Mutational analysis of a minibinder against PTS fructose transporter subunit IIA

The target was PTS fructose transporter subunit IIA from Eubacteriales.

Target sequence: MVRYIFASHYRMADGLKETVEFLTSVNENVYAISAYVTENYNIEEEIKKVFDKFSKEDKVVVMTDVLAGSVNQKFIPYVNENIFLITGINAPLAMELVLLPEECINKEQLSNSVKLARETIQFVNEISSDANEEDE

Starting binder sequence: GIERAVARAKKRVAALLKEFPDDPVFTAYLRIGQKLMDELDVLFAKDRDGTATDAEKEELAFLKPKFRGRNDVLPSMVARAAKVAAQ

Structure prediction before any mutation:
């Protein structure tokens, strides 16, 4: 079974989970960890609570907000052959990952997915807008 | 109308499934969309005939914006599928 974790500083993870569920209809096995939303937030404890719901046979795709931030760092000890950690998540990548068949969830495919996702971040002002005009 | 938009989307999705049969991500996205559009057509018919329950009217009100959002995202998914196919 594949499990999906969105994790972030504050409420970004909640918003991404809701958006992905809305657009893809993938509503099961999607978890959000919105860290530091309370005064005495214990991120290690919250991560453990989510993983305690999983079996050892599960594949887990963890998607975090910022590289080397505290949220991202706390997942590093969990990484293994079935547990994959991605940072700098965006909506196109999140949508792709929840739609991937279980058999396609592996290191090689996720590396390609990240590569494709980097191309979805664009400065739209630099994209040509003269499709309704001549090229002159 | 949204009913005409759904009819056009059905034709386009069928064509896209034929064009990109080997892309599992895109195929999953398209097939989820087909199920949504089939559900919408049933509810559209009930709404037109005046036989929709209050629950079905609420479901229709929820599914319409989901369809619009997915239709708005579809060109991005096509562009991705084209890029994958070129590799």
């Amino acid at each position: 079974m594949v499990r999906y974790i969105f994790a972030s500083h504050y409420r970004m993870a909640d918003g991404l989970k809701e958006t992905v569920e809305f657009l893809t209809s993938v509503n099961e096995n999607v978890y959000a960890i919105s860290a530091y939303v309370t005064e005495n937030y214990n991120i290690e404890e919250e991560i453990k609570k989510v993983f305690d719901k999983f079996s050892k046979e599960d594949k887990v795709v963890v998607m975090t907000d910022v590289l080397a931030g505290s949220v991202n760092q706390k997942f590093i000890p969990y990484v293994n052959e079935n547990i994959f950690l991605i940072t700098g998540i965006n909506a196109p990548l999140a949508m792709e990952l929840v739609l991937l068949p279980e058999e396609c969830i592996n290191k090689e495919q996720l590396s390609n997915s990240v590569k494709l996702a980097r191309e979805t971040i664009q400065f739209v002002n630099e994209i040509s807008s003269d499709a309704n005009e001549e090229d002159e | 109308g949204i009913e005409r938009a759904v009819a056009r989307a059905k034709k386009r999705v069928a064509a896209l499934l034929k064009e990109f049969p080997d892309d599992p991500v895109f195929t999953a996205y398209l097939r989820i969309g087909q199920k949504l559009m089939d559900e919408l057509d049933v509810l559209f018919a009930k709404d037109r005939d005046g036989t929709a329950t209050d629950a079905e009217k609420e479901e229709l009100a929820f599914l319409k914006p989901k369809f619009r959002g997915r239709n708005d995202v579809l060109p991005s998914m096509v562009a991705r599928a084209a890029k994958v196919a070129a590799q």

All structures and binding effects were computed rather than measured, with each design judged by how a model scored its interface.

(1) The first variant combined K66R and R80E, and its predicted binding was much weaker than that of the starting design, which remained the reference (the best design so far). In the binder's third helix, K66 had rested against target F22 and hydrogen-bonded to target S25, while R80 had formed a salt bridge with target E96. The variant could not be placed reliably on the target. Repulsion between E80 and target E96 was a plausible cause, although the two mutations were not separated.

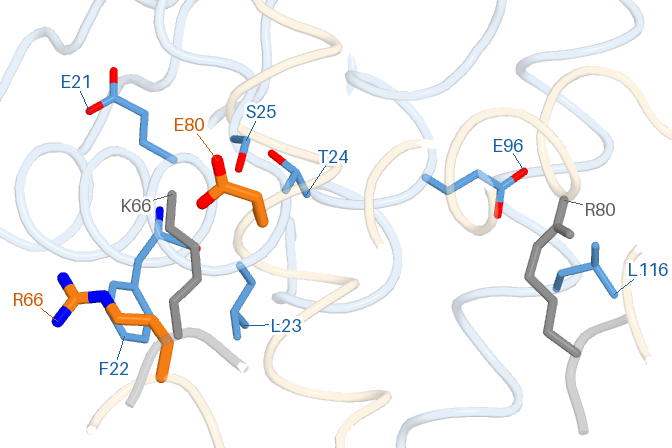
K66R and R80E overlaid on the reference pose near target F22, S25 and E96, with old side chains in gray, new ones in orange and target residues in blue. Dashes in these pictures mark polar contacts in a single prediction; the text follows the consensus of the predictions, so the two can differ.

(2) K66I with V84Y produced a large predicted loss. No dependable binding arrangement emerged. Isoleucine cannot supply the side-chain hydrogen bond that K66 had made to target S25, and tyrosine added a bulky ring where V84 had only grazed target L116. Either change could have disrupted the fit.

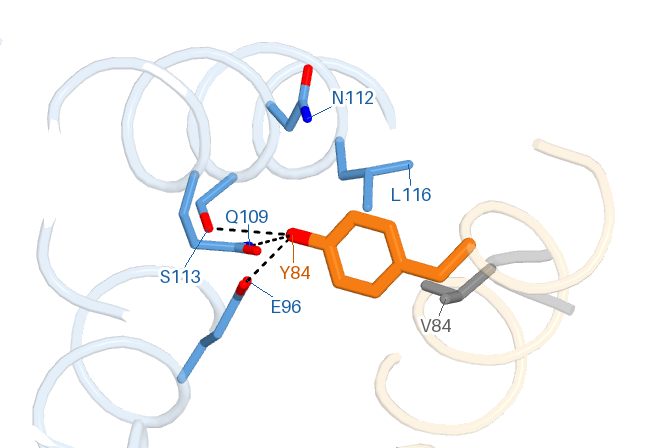
V84Y beside target N112, S113 and L116.

(3) The variant carrying A28R and R70M was superior by the score and became the reference. In the binder's second helix, R28 kept the alanine's contact with target L99 and added a hydrogen bond to the backbone of target V98. In the third helix, M70 gave up the arginine's hydrogen bond to the backbone of target L23 but still lay against that residue. Binder R80 lost its packing against target E96 while keeping the salt bridge. The longer reach at position 28 and the nonpolar match of methionine with leucine may both have helped.

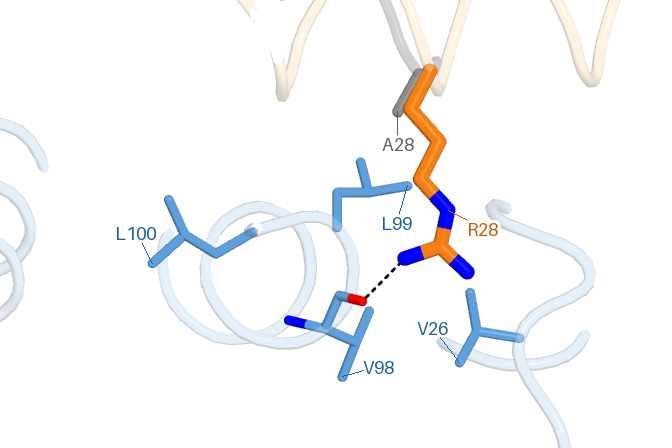
A28R near target V98, L99 and L100.

(4) Predicted binding was weaker with V25G and V84I. Binder V25 had nestled against target E96, L99 and L100, whereas glycine only brushed target L99 and P101. I84 contacted target L116, as valine did in the reference. Elsewhere, binder I32 lost its contact with target T24, and binder V73 lost those with target L23 and M95. Replacing a nonpolar side chain with flexible glycine may have loosened the wider interface.

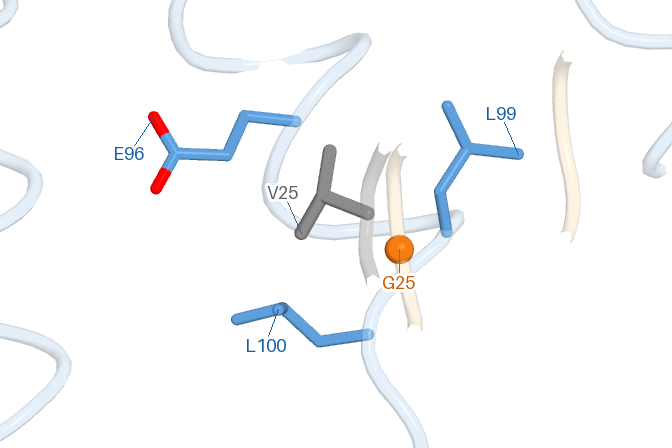
V25G opposite target E96, L99 and L100.

(5) R28L paired with R80E was far inferior by the score. The model found no reliable position for this binder. Leucine could not reproduce the hydrogen bond from the R28 side chain to the backbone of target V98, and glutamate again put a negative charge where R80 had paired with target E96. The resemblance to variant 1 cast suspicion on R80E without clearing R28L.

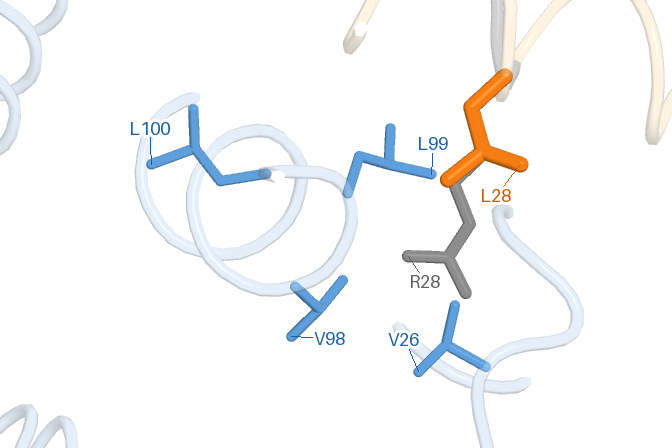
R28L overlaid on the reference pose near target V98 and L99.

(6) P75R and R80V together gave a predicted loss. Binder position 75 had no lasting contact with the target before or after. V80 lay against target L116 and T120 in place of the salt bridge to E96. Binder R28 and Y29 gained hydrogen bonds to the target backbone at L99 and L23, respectively, and Y29 also met target T24, while binder K66 stopped packing against target S25. The added contacts may not have made up for the missing charge pair.

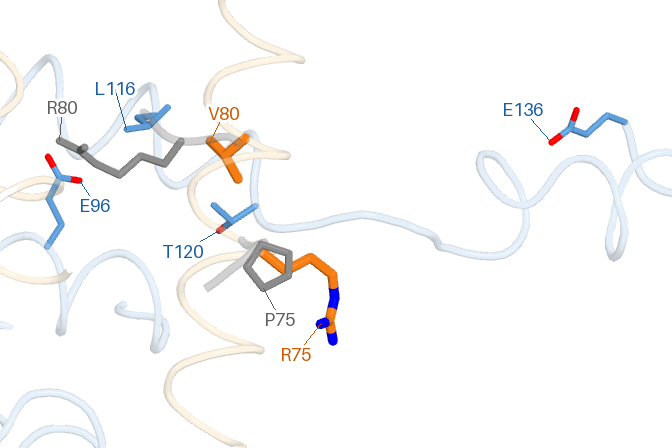
R80V and P75R with target E96, L116 and T120.

(7) With I32S and N71R, predicted binding was stronger, and both mutations were carried forward. Binder I32 had leaned on target T24, whereas serine hydrogen-bonded to the T24 backbone and to target S25. A small hydroxyl side chain appeared to suit this polar spot, where a target helix gives way to a loop. Binder K66 lost its packing against S25 but kept its hydrogen bond. Position 71 made no consistent target contact with either residue, although an indirect contribution could not be excluded.

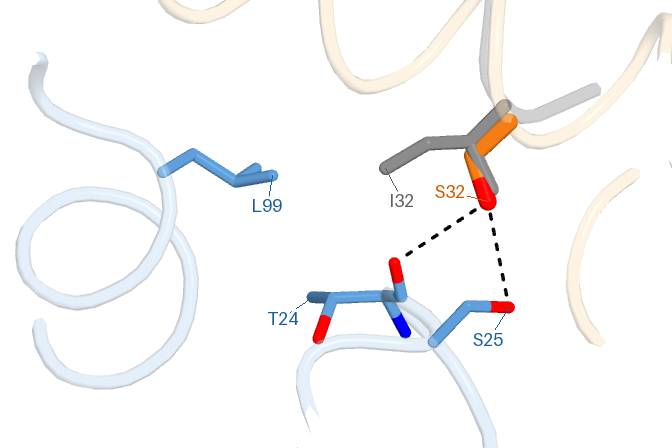
I32S beside target T24, S25 and L99.

(8) G69A and A82K yielded a predicted gain, making this variant the reference. Binder G69 had lightly touched target L23, and alanine extended that faint contact to target F22. Position 82 did not engage the target steadily in either form. These small differences did not clearly explain the result, but alanine favors helices more than glycine does and may have steadied the binder's third helix.

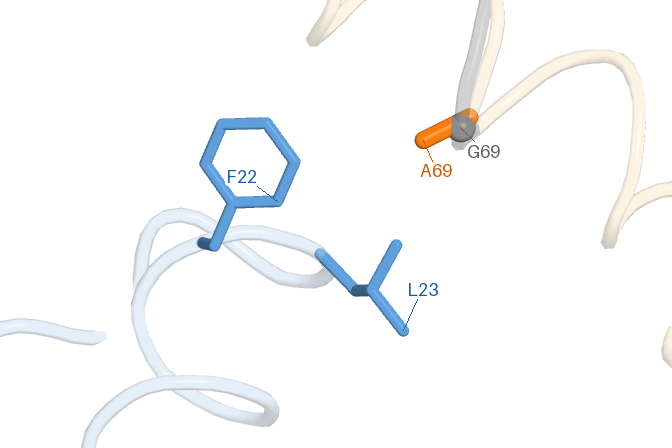
G69A next to target F22 and L23.

(9) The combination of L36V and F62Y was superior by the score and was adopted as the reference. V36 just reached target S25, whereas leucine had made no stable target contact. Y62 lay against target F22 as phenylalanine had, preserving the aromatic pairing while adding a hydroxyl. No new hydrogen bond to the target appeared, and the contacts left the source of the gain unclear.

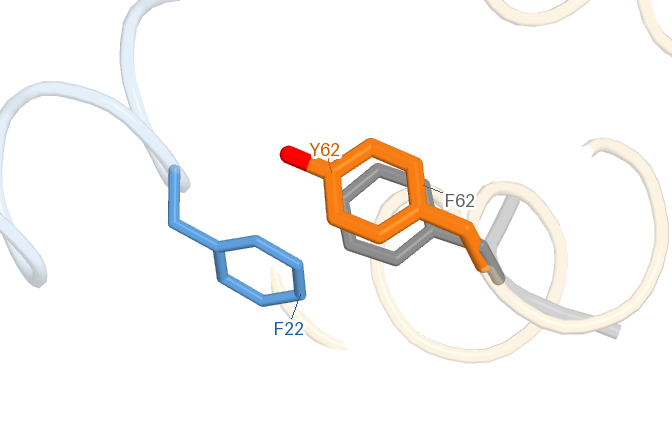
F62Y against target F22.

(10) S32I with E58K left predicted binding essentially unchanged, and the reference was retained. Restoring isoleucine exchanged the serine's hydrogen bonds to target T24 and S25 for packing against T24. Binder K66 gained a hydrogen bond to the backbone of target F22, and binder R80 regained packing against target E96. Position 58 had no persistent target contact. Read alongside variant 7, this suggested that either serine or isoleucine could serve at position 32.

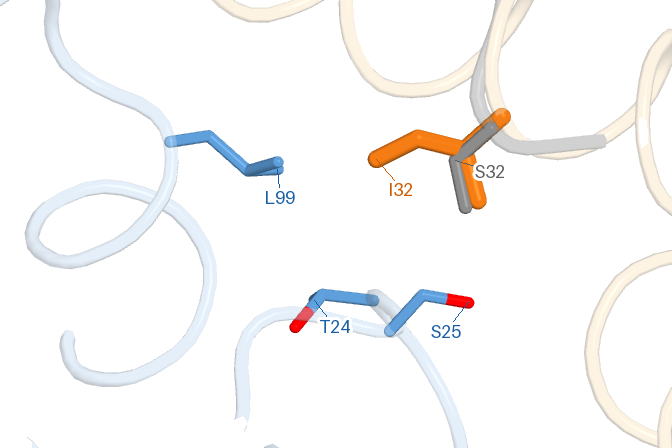
S32I near target T24, S25 and L99.

(11) A large predicted loss followed K66L and M70Y. L66 still contacted target F22 but could not hydrogen-bond to target S25. Y70 made no sustained contact with the target, where methionine had rested on L23. The rigid ring may have fitted less readily than the flexible methionine, but each mutation removed an interaction and neither could be singled out.

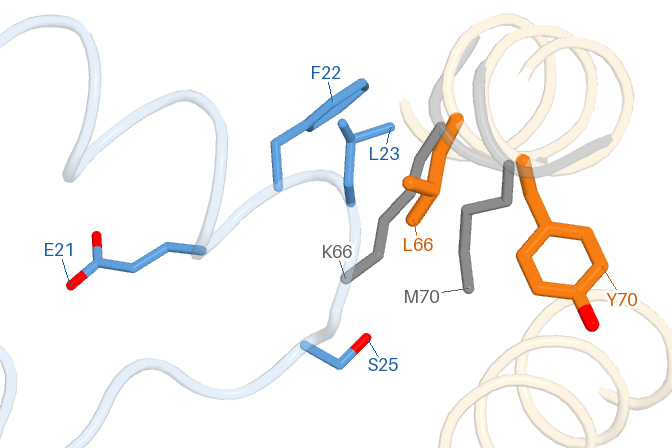
K66L and M70Y with target F22, L23 and S25.

(12) The P24R and K66E variant was far inferior by the score. R24 kept the proline's contact with target P101 and added a salt bridge to target E103. E66 retained both the contact with target F22 and a hydrogen bond to target S25. Binder M70 gained contact with target T24, while binder S32 lost its hydrogen bond to S25. The contacts alone did not account for so large a drop. One possibility was that a negative charge at position 66 was unfavorable near target E21.

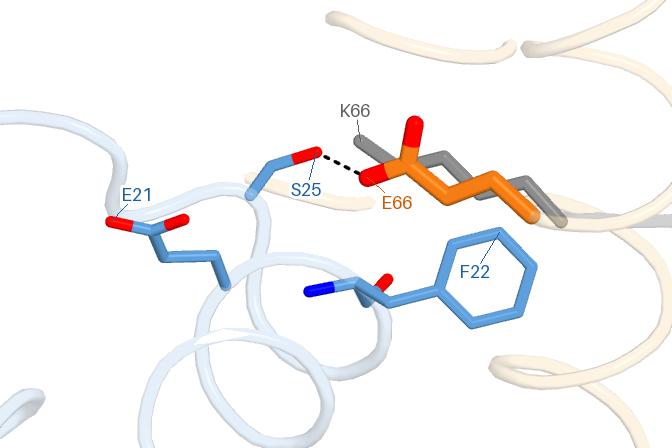
K66E beside target E21, F22 and S25.

(13) Y29E and R80K made predicted binding much weaker. The complex could not be modelled with confidence. Binder Y29 had covered the nonpolar target residues M95 and L99, a surface on which a charged glutamate would probably be costly to bury. Lysine preserved the positive charge at position 80, although its shorter reach might also have compromised the salt bridge with target E96.

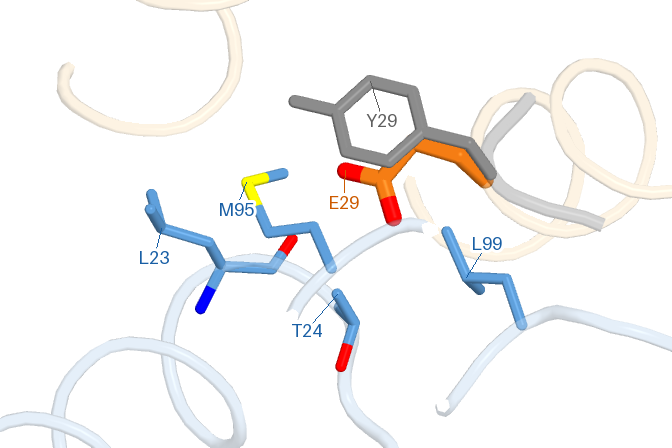
Y29E among target L23, T24, M95 and L99.

(14) P24A combined with K66R was inferior by the score. A24 still sat against target P101. R66 kept the lysine's interactions with target F22 and S25 and added a hydrogen bond to the F22 backbone, so lost contacts did not explain the outcome. The rigidity of proline in the binder's second helix, or the slimmer tip of lysine, may have mattered.

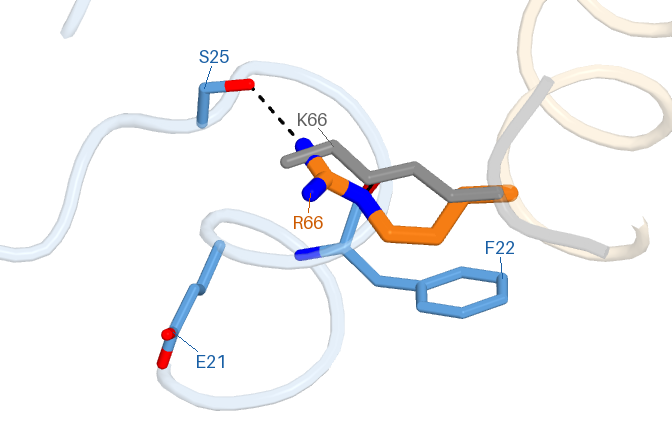
K66R near target E21, F22 and S25.

(15) Introducing Y29T and K66Y led to a large predicted loss. The binder's placement on the target became uncertain. Threonine was probably too short to span target M95 and L99 as Y29 had. At position 66, a neutral ring replaced the flexible, charged side chain that had lain against target F22 and bonded to target S25.

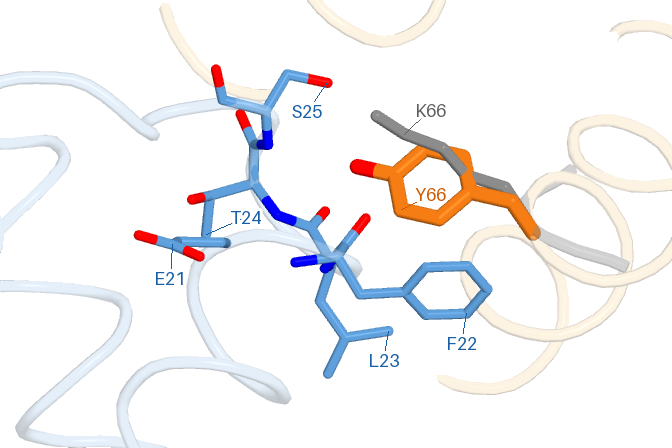
K66Y overlaid on the reference pose near target E21, F22 and S25.

(16) The variant with S76A and A79Q was about level with the reference by the score and was not carried forward. Neither position in the binder's third helix held a steady target contact before or after mutation, which was consistent with the neutral result.

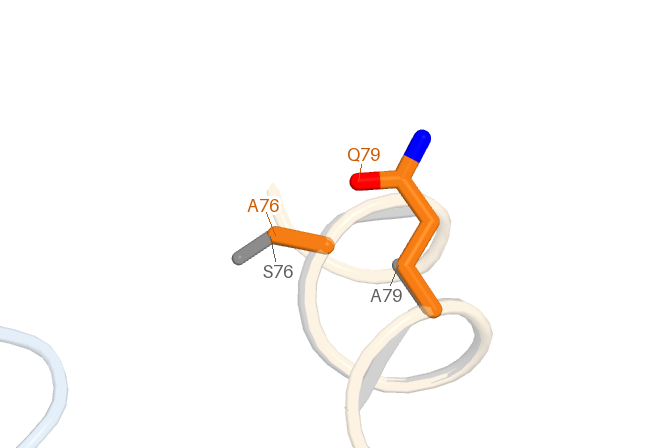
S76A and A79Q, with no target residue close enough to be drawn.

(17) For R28M with R80Q, predicted binding was much weaker. M28 stayed against target L99 but lost the hydrogen bond to the backbone of target V98. Q80 only skimmed target T120, and the salt bridge with target E96 was gone. Both replacements were fairly long but uncharged, suggesting that arginine's charged, hydrogen-bonding tip mattered at one or both sites.

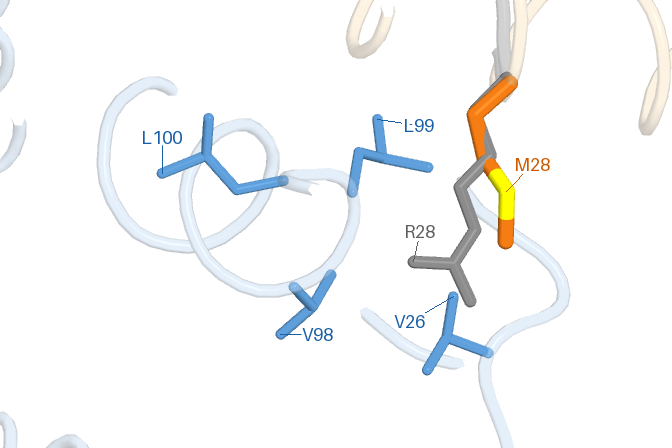
R28M beside target V98, L99 and L100.

(18) S32H together with A69L was far inferior by the score. H32 made only glancing contact with target T24, S25 and L99, without the serine's hydrogen bonds. L69 lay against target F22, as alanine did in the reference, and binder R28 gained a hydrogen bond to the backbone of target L99. Both mutations enlarged small residues facing the same stretch of the target, so crowding was a possible explanation.

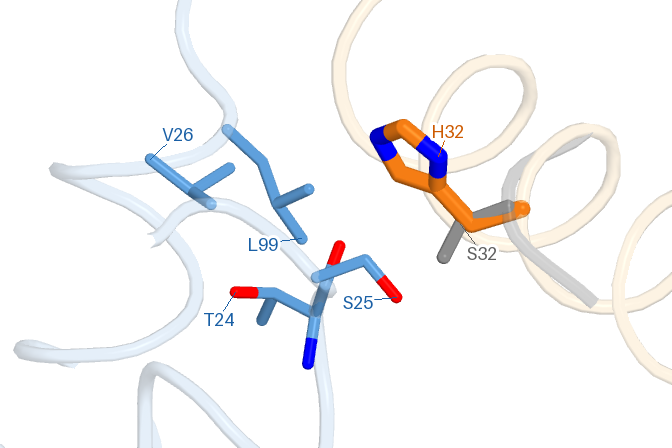
S32H near target T24, S25 and L99.

(19) P24S and K66L resulted in a large predicted loss. No trustworthy bound arrangement was obtained. Serine removed the proline ring that had met target P101, and leucine removed the amine that had bonded to target S25. The outcome agreed with variant 11, which also contained K66L, although a second mutation was present each time.

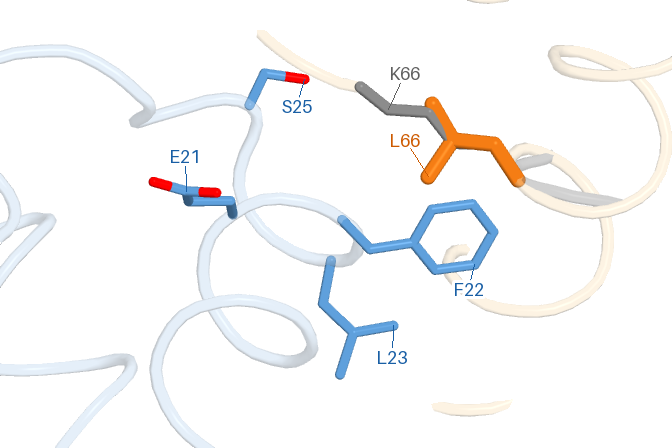
K66L overlaid on the reference pose near target F22, L23 and S25.

Variant 9 was the best design overall, with much stronger predicted binding than the starting design. It carried A28R, I32S, L36V, F62Y, G69A, R70M, N71R and A82K.

Final binder sequence: GIERAVARAKKRVAALLKEFPDDPVFTRYLRSGQKVMDELDVLFAKDRDGTATDAEKEELAYLKPKFRAMRDVLPSMVARAKKVAAQ

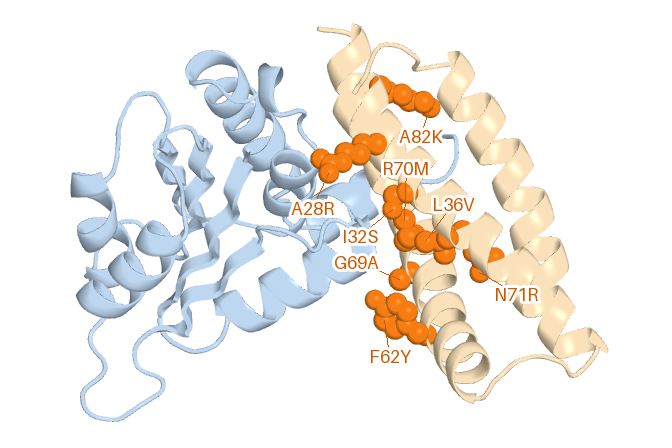
The final complex, with the target in pale blue, the binder in pale orange and side chains that differ from the start as orange spheres.

Because mutations came in pairs, the preferences of individual positions remained inferences. The predictions favored a binder that covered two nonpolar stretches of the target. From the second helix, P24, V25 and Y29 met the stretch from target M95 to P101, supplying a rigid ring, a branched hydrophobic side chain and a large aromatic one. From the third helix, an aromatic residue at 62 and a small alanine at 69 met target F22, a flexible methionine at 70 met target L23, and V73 bridged target L23 and M95.

Around this core, the predictions favored arginine at binder position 28 to reach the backbone of target V98, lysine at 66 to engage target F22 and S25, and arginine at 80 to pair with target E96. Binder K83 formed a further salt bridge, with target E119, but was never varied. Position 32 accepted serine or isoleucine. Every variant that replaced P24, Y29, K66 or R80 was inferior by the score, even when the charge was preserved. The predictions also argued against acidic residues at 29, 66 or 80, glycine at 25, nonpolar replacements for R28, tyrosine at 70, and histidine at 32 combined with leucine at 69.